Biochemist: The target is a Yqey-like protein from unclassified Actinomycetota: MRELGAIEQRIRDDAVAALKAGDKRRREACSSFVAALKKERIDSRRQPTEADELTVLKRERKRRAEAILVYEQAGRTDLVDQERYEEELLKGYMPEELTGAELQALVDDAVAATGAVTPRDMGKVMGWLKPKVAGRADGKTLSDMVRARLGG

The starting nanobody, numbered sequentially along its chain, is: QVQLVESGGGLVQAGGSLRLSCAASGNFGSFNLMGWYRQTPGSQRELVATIVIGNDPNAGNTNYVDSVKGRFTISGDNAKNTVYLQMSSLKPEDTAVYYCNLASIDRRGSRVYYYWGQGTQVTVSS

The predicted pose of the binder on its target:
């Protein structure tokens, strides 16, 4: 038997609170997040870390962002609103994202600290950045910024 | 497994008409948006038109890129899971490979799956 991760437990508690408050929309959203976390916990067959749980929540946010694009294309504003609501709730269980200015400052620090000069040095810069960013920025956004900073 | 089969492309003179069709087979998600994209060499695929298909209350809703509004009409046959693109008043700039697309969403978990046809060439001569 595997114990629940702390984030999954928190979302389960929030689902119970939403049920008691008659907040159907929040309860359904929380249930969907729990289902995703539970599936990963069972499939991995190990005790989840906070990083494992945050990885699941990042994936769930990305899926909702992708669904929003399709629903917008279809003119389904009701479904867009549903997905946006869930996307905002997911953010509440995750560390606050770095601003563009904060992220640029970290990229500048990484270039200085590693002595990076060309795009060949990308790996050094990204390796320095990952623990400091700690999941508070999109990986593609970060890599694009580093590539641009190194002249790529 | 989802398969998309396009037909109806070809060579046509400017001002002419063509009708493309795309039949979808396989198992889809609960929300399905079909449509057409087009691509010229060296460019990204560009949206042309979309239509909601299936049992959704908004099935039949369409969207068009501005450059084809009034000239192209997308329509669907839900019984056959088939969409059509009626292209009229064709211009040389409409020359491209036209790809059928399905964006299928499993509403539980919000997972989007994209499927593409093989493409059919449309060539509009002046």
């Amino acid at each position: 038997m595997r114990e629940l991760g702390a984030i999954e437990q928190r979302i389960r508690d929030d689902a119970v609170a939403a049920l008691k408050a008659g907040d159907k929309r929040r309860r359904e959203a929380c249930s969907s997040f729990v289902a995703a976390l539970k599936k990963e916990r069972i499939d991995s067959r190990r005790q989840p870390t906070e990083a494992d749980e945050l990885t699941v929540l990042k994936r769930e946010r990305k899926r909702r962002a992708e669904a929003i694009l399709v629903y917008e294309q279809a003119g389904r504003t009701d479904l867009v609103d549903q997905e946006r609501y869930e996307e905002e709730l997911l953010k509440g269980y995750m560390p606050e994202e770095l601003t563009g200015a904060e992220l640029q400052a970290l990229v500048d620090d990484a270039v200085a600290a590693t002595g990076a000069v060309t795009p060949r040095d990308m790996g050094k810069v990204m390796g320095w950045l990952k623990p400091k960013v700690a999941g508070r920025a999109d990986g593609k956004t970060l890599s694009d910024m580093v590539r641009a900073r190194l002249g790529g | 497994q989802v398969q998309l089969v396009e037909s109806g492309g070809g060579l046509v003179q400017a001002g002419g008409s063509l009708r493309l069709s795309c039949a979808a087979s396989g198992n889809f998600g609960s929300f399905n948006l079909m449509g057409w994209y087009r691509q010229t060499p060296g460019s990204q695929r560009e949206l042309v038109a979309t239509i909601v298909i299936g049992n959704d209350p908004n099935a039949g809703n369409t969207n068009y890129v501005d450059s084809v509004k009034g000239r192209f009409t997308i329509s669907g046959d839900n019984a056959k899971n088939t969409v059509y693109l009626q292209m009229s008043s064709l211009k040389p700039e409409d020359t491209a490979v036209y790809y059928c697309n399905l964006a299928s969403i499993d509403r539980r978990g919000s997972r989007v799956y994209y499927y593409w046809g093989q493409g059919t060439q449309v060539t509009v001569s002046s």

Structural biologist: All the structures and outcomes we discuss are computed predictions, untested by experiment.

Biochemist: What does F31Q do to the nanobody?

Structural biologist: Phe31, in CDR1, rests against target Tyr71, Ala74, Arg76 and Leu79. With glutamine, computed binding goes down sharply, and no reliable complex emerges. A polar amide probably replaces the ring poorly on this largely nonpolar patch.

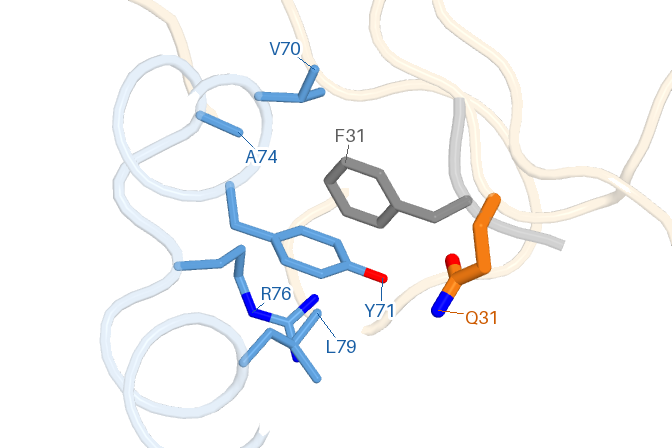
F31Q is shown near target Tyr71 and Leu79, with the old side chain gray, the new one orange and target residues blue. Dashes in these pictures mark polar contacts in a single prediction; the description keeps to bonds found in a majority of the models.

Biochemist: What about D56G, P57D, N58P and R111N together?

Structural biologist: In CDR2, Asp56 forms a salt bridge with target Arg76, Asn58 leans on that arginine, and Pro57 makes no lasting contact. Arg111, in CDR3, lies against target Arg63. Computed binding falls steeply, leaving the nanobody's placement uncertain. Losing the salt bridge may contribute, but the mutations cannot be separated.

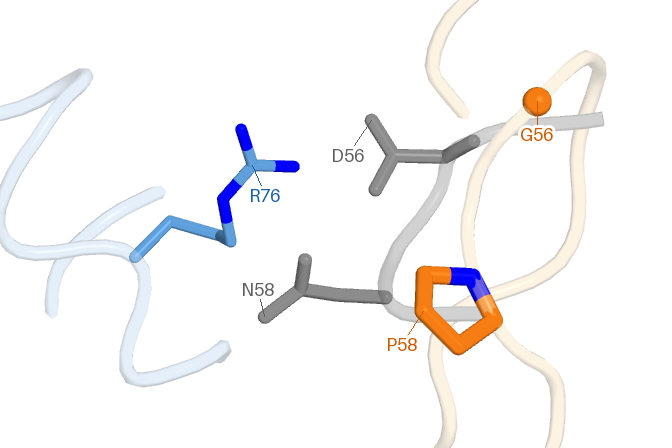
N58P and D56G are shown with target Arg76.

Biochemist: And N58G alone?

Structural biologist: This removes the side chain leaning on target Arg76. Computed binding goes up, making this the best design so far, and N58G is carried forward. Gly58 only grazes Arg76, but binder Val52 now meets target Ala74, and binder Asn61 hydrogen-bonds to that alanine's backbone. Glycine may let CDR2 settle closer.

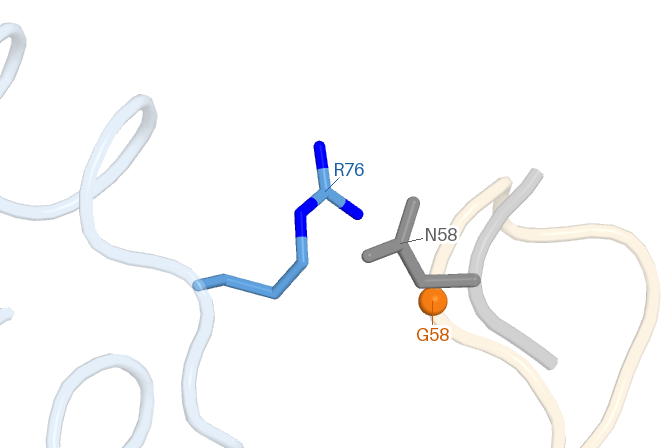
N58G is shown beside target Arg76.

Biochemist: What happens on adding F31Y, L33M, D56N and G109W?

Structural biologist: Phe31 covers its patch, now including target Val70, and nearby Leu33 touches target Val70, Gln73 and Ala74. Asp56 supplies the salt bridge, while Gly109 in CDR3 skims target Glu60, Arg63 and Arg64. Computed binding drops far below the best design so far, with no dependable arrangement. Altered CDR1 packing or the lost charge could be responsible.

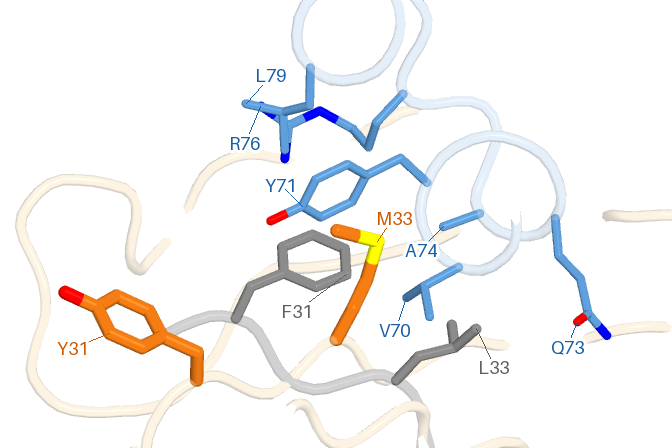
F31Y and L33M appear with target Val70, Tyr71 and Ala74.

Biochemist: How about F31Y with T50V, S110A and V112T?

Structural biologist: Phe31 sits on its patch, and Thr50 in CDR2 brushes target Gln73. In CDR3, Ser110 touches target Arg64 and hydrogen-bonds to Glu83, while Val112 contacts target Glu66, Ala67 and Val70. Computed binding goes down heavily, and the new contacts are uncertain. Alanine cannot keep serine's side-chain hydrogen bond, one of several possible costs.

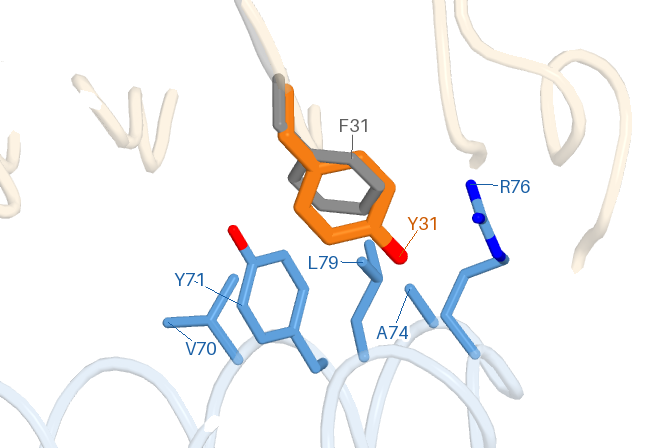
F31Y is drawn with target Tyr71, Arg76 and Leu79.

Biochemist: And F31Y with T50S, R111P and V112F?

Structural biologist: Phe31 and Val112 share target Val70, Thr50 brushes target Gln73, and Arg111 meets target Arg63. Again computed binding falls a long way, without a trustworthy complex. Every design containing F31Y fares badly, suggesting its hydroxyl is unwelcome, though none isolates it.

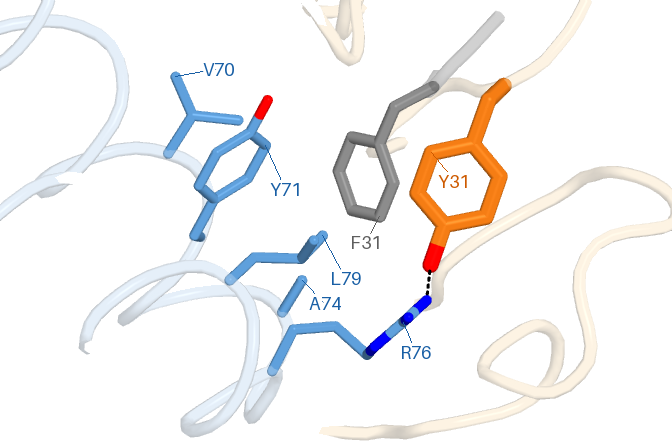
F31Y appears near target Val70, Tyr71 and Ala74.

Biochemist: What comes of F31H, S110W, R111K and V112I?

Structural biologist: These alter Phe31 on its patch and the CDR3 stretch touching target Arg63, Arg64, Val70 and Glu83. Computed binding goes down greatly, and no clear placement remains. Histidine's polarity or tryptophan's bulk might be the obstacle.

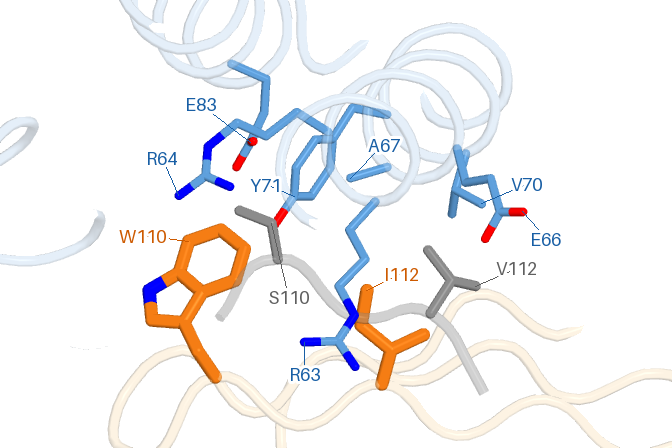
S110W and V112I are shown with target Arg64, Val70 and Glu83.

Biochemist: What does V52I do alone?

Structural biologist: Val52, in CDR2, sits against target Ala74. Computed binding drops sharply. With no reliable structure, the contacts cannot explain why one extra carbon costs so much in this design.

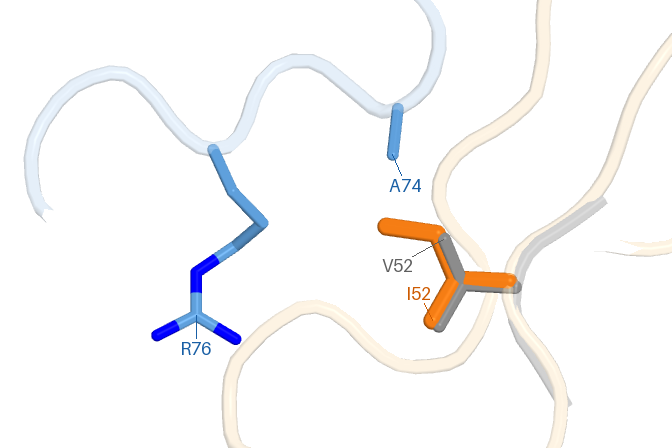
V52I is drawn beside target Ala74 and Arg76.

Biochemist: How do T50L, G58L, A103S and Y114V fare?

Structural biologist: Thr50 and Gly58 lightly touch target Gln73 and Arg76, respectively, while CDR3's Ala103 and Tyr114 both press on target Val70. There is a large fall in computed binding, and the placement is unresolved. Disturbing the packing around Val70 could matter, though no mutation is isolated.

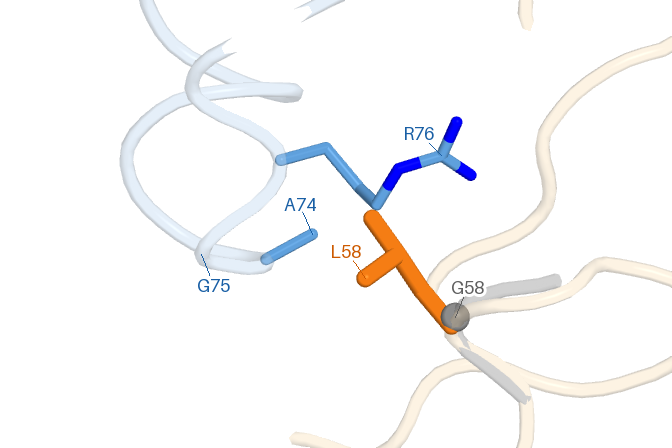
G58L appears with target Ala74, Gly75 and Arg76.

Biochemist: And S110N by itself?

Structural biologist: Ser110 lies against target Arg64 and hydrogen-bonds to target Glu83. Computed binding goes down steeply, with no convincing complex. Asparagine can also donate hydrogen bonds, so its geometry may be the problem.

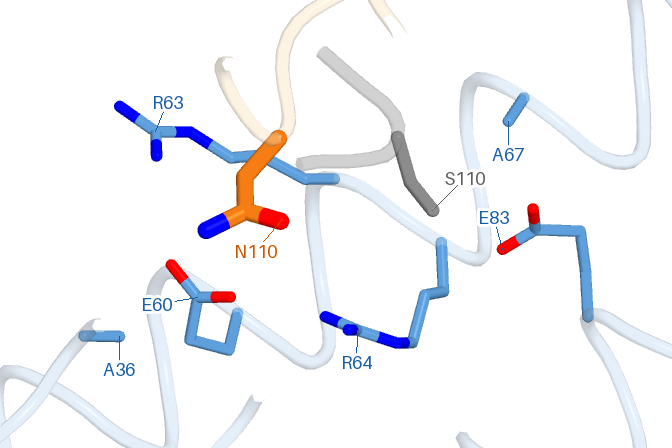
S110N is shown near target Arg63, Arg64 and Glu83.

Biochemist: What about F31W, D56E, I105V and S110F?

Structural biologist: Phe31 covers its patch, Asp56 pairs with target Arg76, and Ser110 bonds to target Glu83. Ile105, in CDR3, contacts target Ala67, Val70 and Tyr71. Computed binding ends up far lower, and the contacts cannot be assigned. The larger aromatic side chains may crowd the interface.

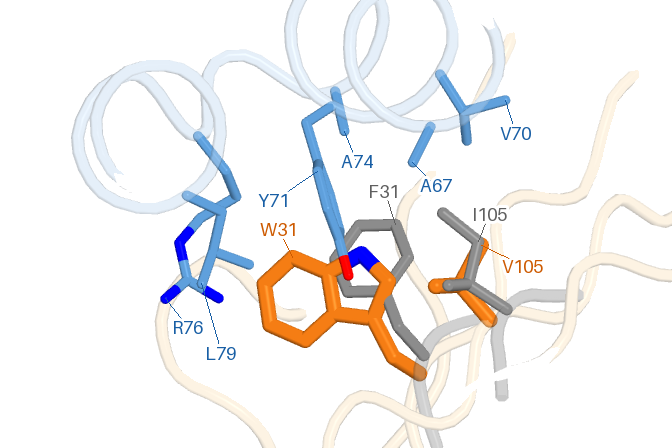
F31W and I105V appear with target Ala67, Val70 and Tyr71.

Biochemist: What does L33F change?

Structural biologist: Leu33 fits against Val70, Gln73 and Ala74 on the target helix. Phenylalanine sends computed binding down sharply, leaving no well-defined complex. A rigid ring is probably too bulky here.

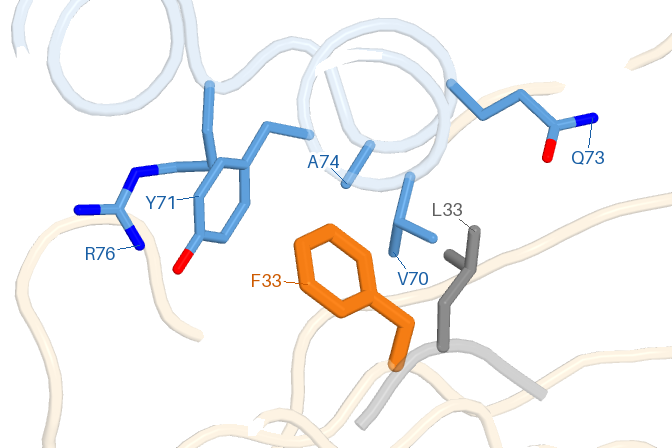
L33F is drawn with target Val70, Gln73 and Ala74.

Biochemist: And G29F, V52I, I105V and G109T together?

Structural biologist: Gly29, in CDR1, has no stable contact. Val52 touches target Ala74, Ile105 touches target Ala67, Val70 and Tyr71, and Gly109 skims target Glu60, Arg63 and Arg64. Computed binding goes up, so all four join N58G in the best design so far.

Ile52 reaches both Ala74 and Arg76 on the target, while Val105 keeps Val70 and Tyr71 but releases Ala67. Phe29 still lacks a steady partner, and Thr109 remains peripheral. Binder Ser110 gains contact with target Arg63, and binder Asn61 loses its hydrogen bond. Since V52I alone is harmful, its companions presumably help the loops accommodate it, but no single mutation can take the credit.

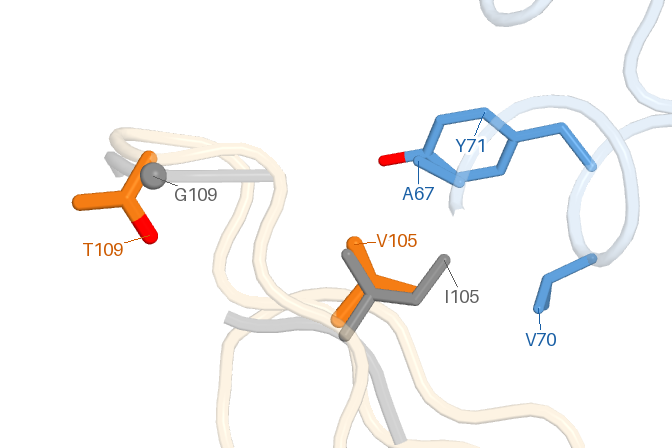
I105V and G109T are shown with target Ala67, Val70 and Tyr71.

Biochemist: What does Y114R do on that background?

Structural biologist: Tyr114 now lies against target Glu66 and Val70, hydrogen-bonding to the glutamate. Computed binding is about unchanged, so tyrosine stays. Arg114 merely grazes target Val70 and Gln73, suggesting that the tyrosine's contacts are dispensable.

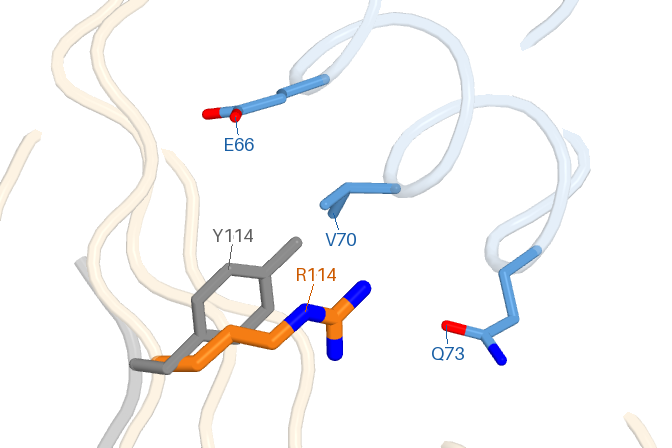
Y114R appears near target Glu66, Val70 and Gln73.

Biochemist: How about I52L, N55K, D56G and R111N?

Structural biologist: Ile52 touches target Ala74 and Arg76, Asn55 in CDR2 has no steady partner, Asp56 pairs with target Arg76, and Arg111 sits against the similarly charged target Arg63. Computed binding goes down, and the mutations are dropped. Leu52 keeps the same partners, and Asn111 hydrogen-bonds to Arg63, but Lys55 and Gly56 make no lasting contact. Framework Tyr37 also loses its hydrogen bond to target Gln73. That loss and the missing salt bridge plausibly outweigh any relief from charge repulsion.

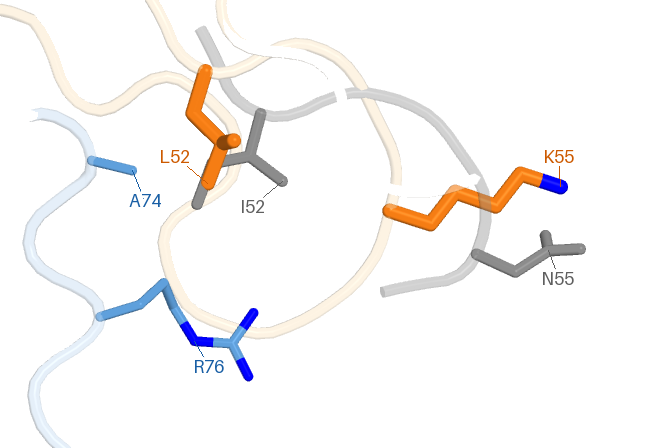
I52L and N55K are drawn with target Ala74 and Arg76.

Biochemist: And G58Y?

Structural biologist: Gly58 has only glancing contact with target Arg76. Computed binding holds roughly level, and glycine is retained. Tyr58 rests against the arginine, but the added contact may be offset by lost flexibility.

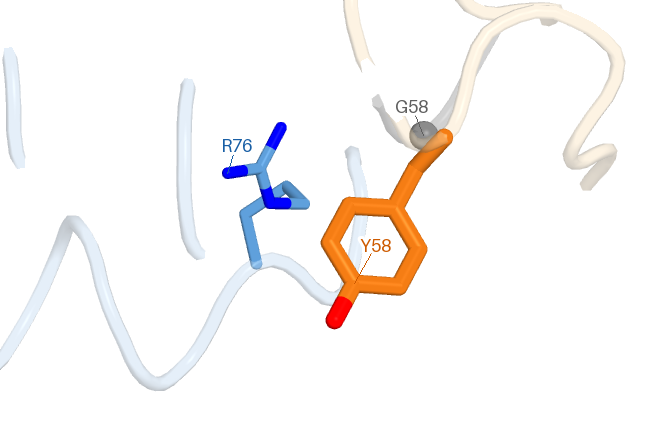
G58Y is shown beside target Arg76.

Biochemist: What about Y114K?

Structural biologist: This replaces the ring that touches target Val70 and hydrogen-bonds to target Glu66. Computed binding stays much the same, and tyrosine is kept. Lys114 finds no lasting partner, not even that glutamate, which again suggests this position contributes little.

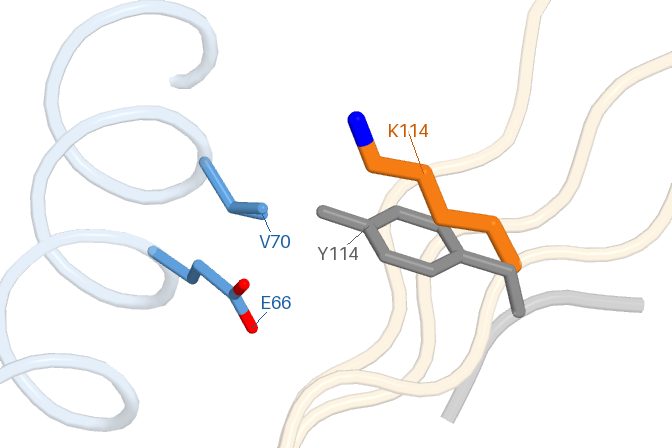
Y114K is drawn with target Glu66 and Val70.

Biochemist: What happens with S110R?

Structural biologist: Ser110 touches target Arg63 and Arg64 and hydrogen-bonds to Glu83. There is little change in computed binding, so serine remains. Arg110 keeps that packing and forms salt bridges with target Glu83 and Glu86, but its charge lies close to target Arg64. Attraction and repulsion may roughly cancel.

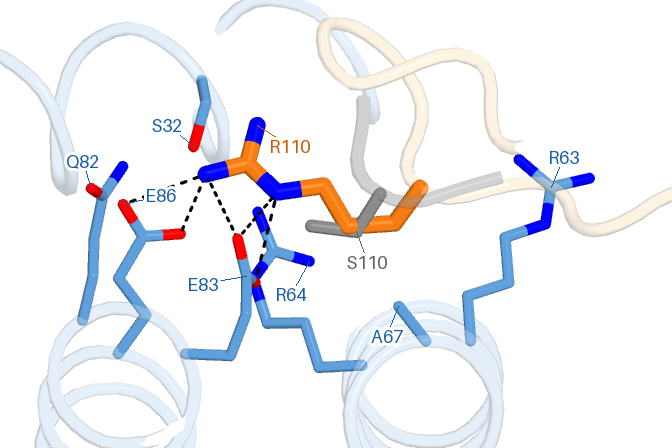
S110R appears with target Arg63, Arg64, Glu83 and Glu86.

Biochemist: Which design is best overall?

Structural biologist: The one carrying G29F, V52I, N58G, I105V and G109T. Its computed binding is far above the start, and its interface is predicted with confidence. Its sequence is: QVQLVESGGGLVQAGGSLRLSCAASGNFFSFNLMGWYRQTPGSQRELVATIIIGNDPGAGNTNYVDSVKGRFTISGDNAKNTVYLQMSSLKPEDTAVYYCNLASVDRRTSRVYYYWGQGTQVTVSS

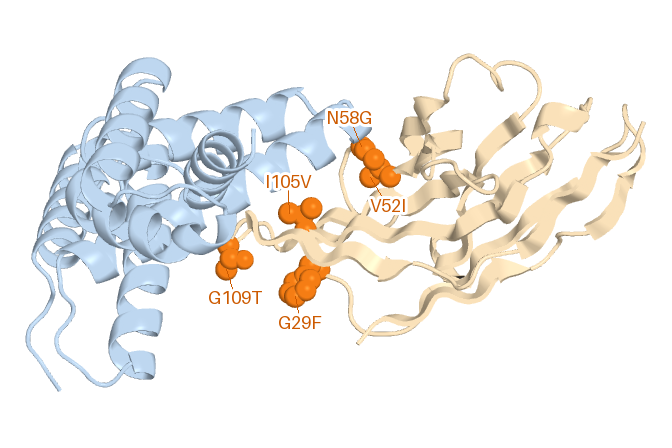
The whole final complex is shown with the target pale blue, the binder pale orange and the side chains that differ from the start as orange spheres.

Biochemist: So what does this target want from a binder?

Structural biologist: The predictions favor closely fitted nonpolar side chains over the target helix bearing Ala67, Val70, Tyr71 and Ala74. On the binder, that means phenylalanine at 31, leucine at 33, and compact Ala103, Val105 and Val112. Isoleucine at 52 is favored only with its accompanying mutations.

Around that core, the favored design pairs binder Asp56 with target Arg76, binder Tyr37 with target Gln73, and binder Ser110 with target Glu83. Arginine serves about as well as serine at 110, glycine or tyrosine suits 58, and position 114 tolerates arginine or lysine.

The clearest things to avoid, by these predictions, are glutamine at 31, a bulky ring at 33 and asparagine at 110. Other replacements for Phe31, and those for Asp56 or Val112, also accompany lower computed binding, though always in combinations that leave their own share uncertain.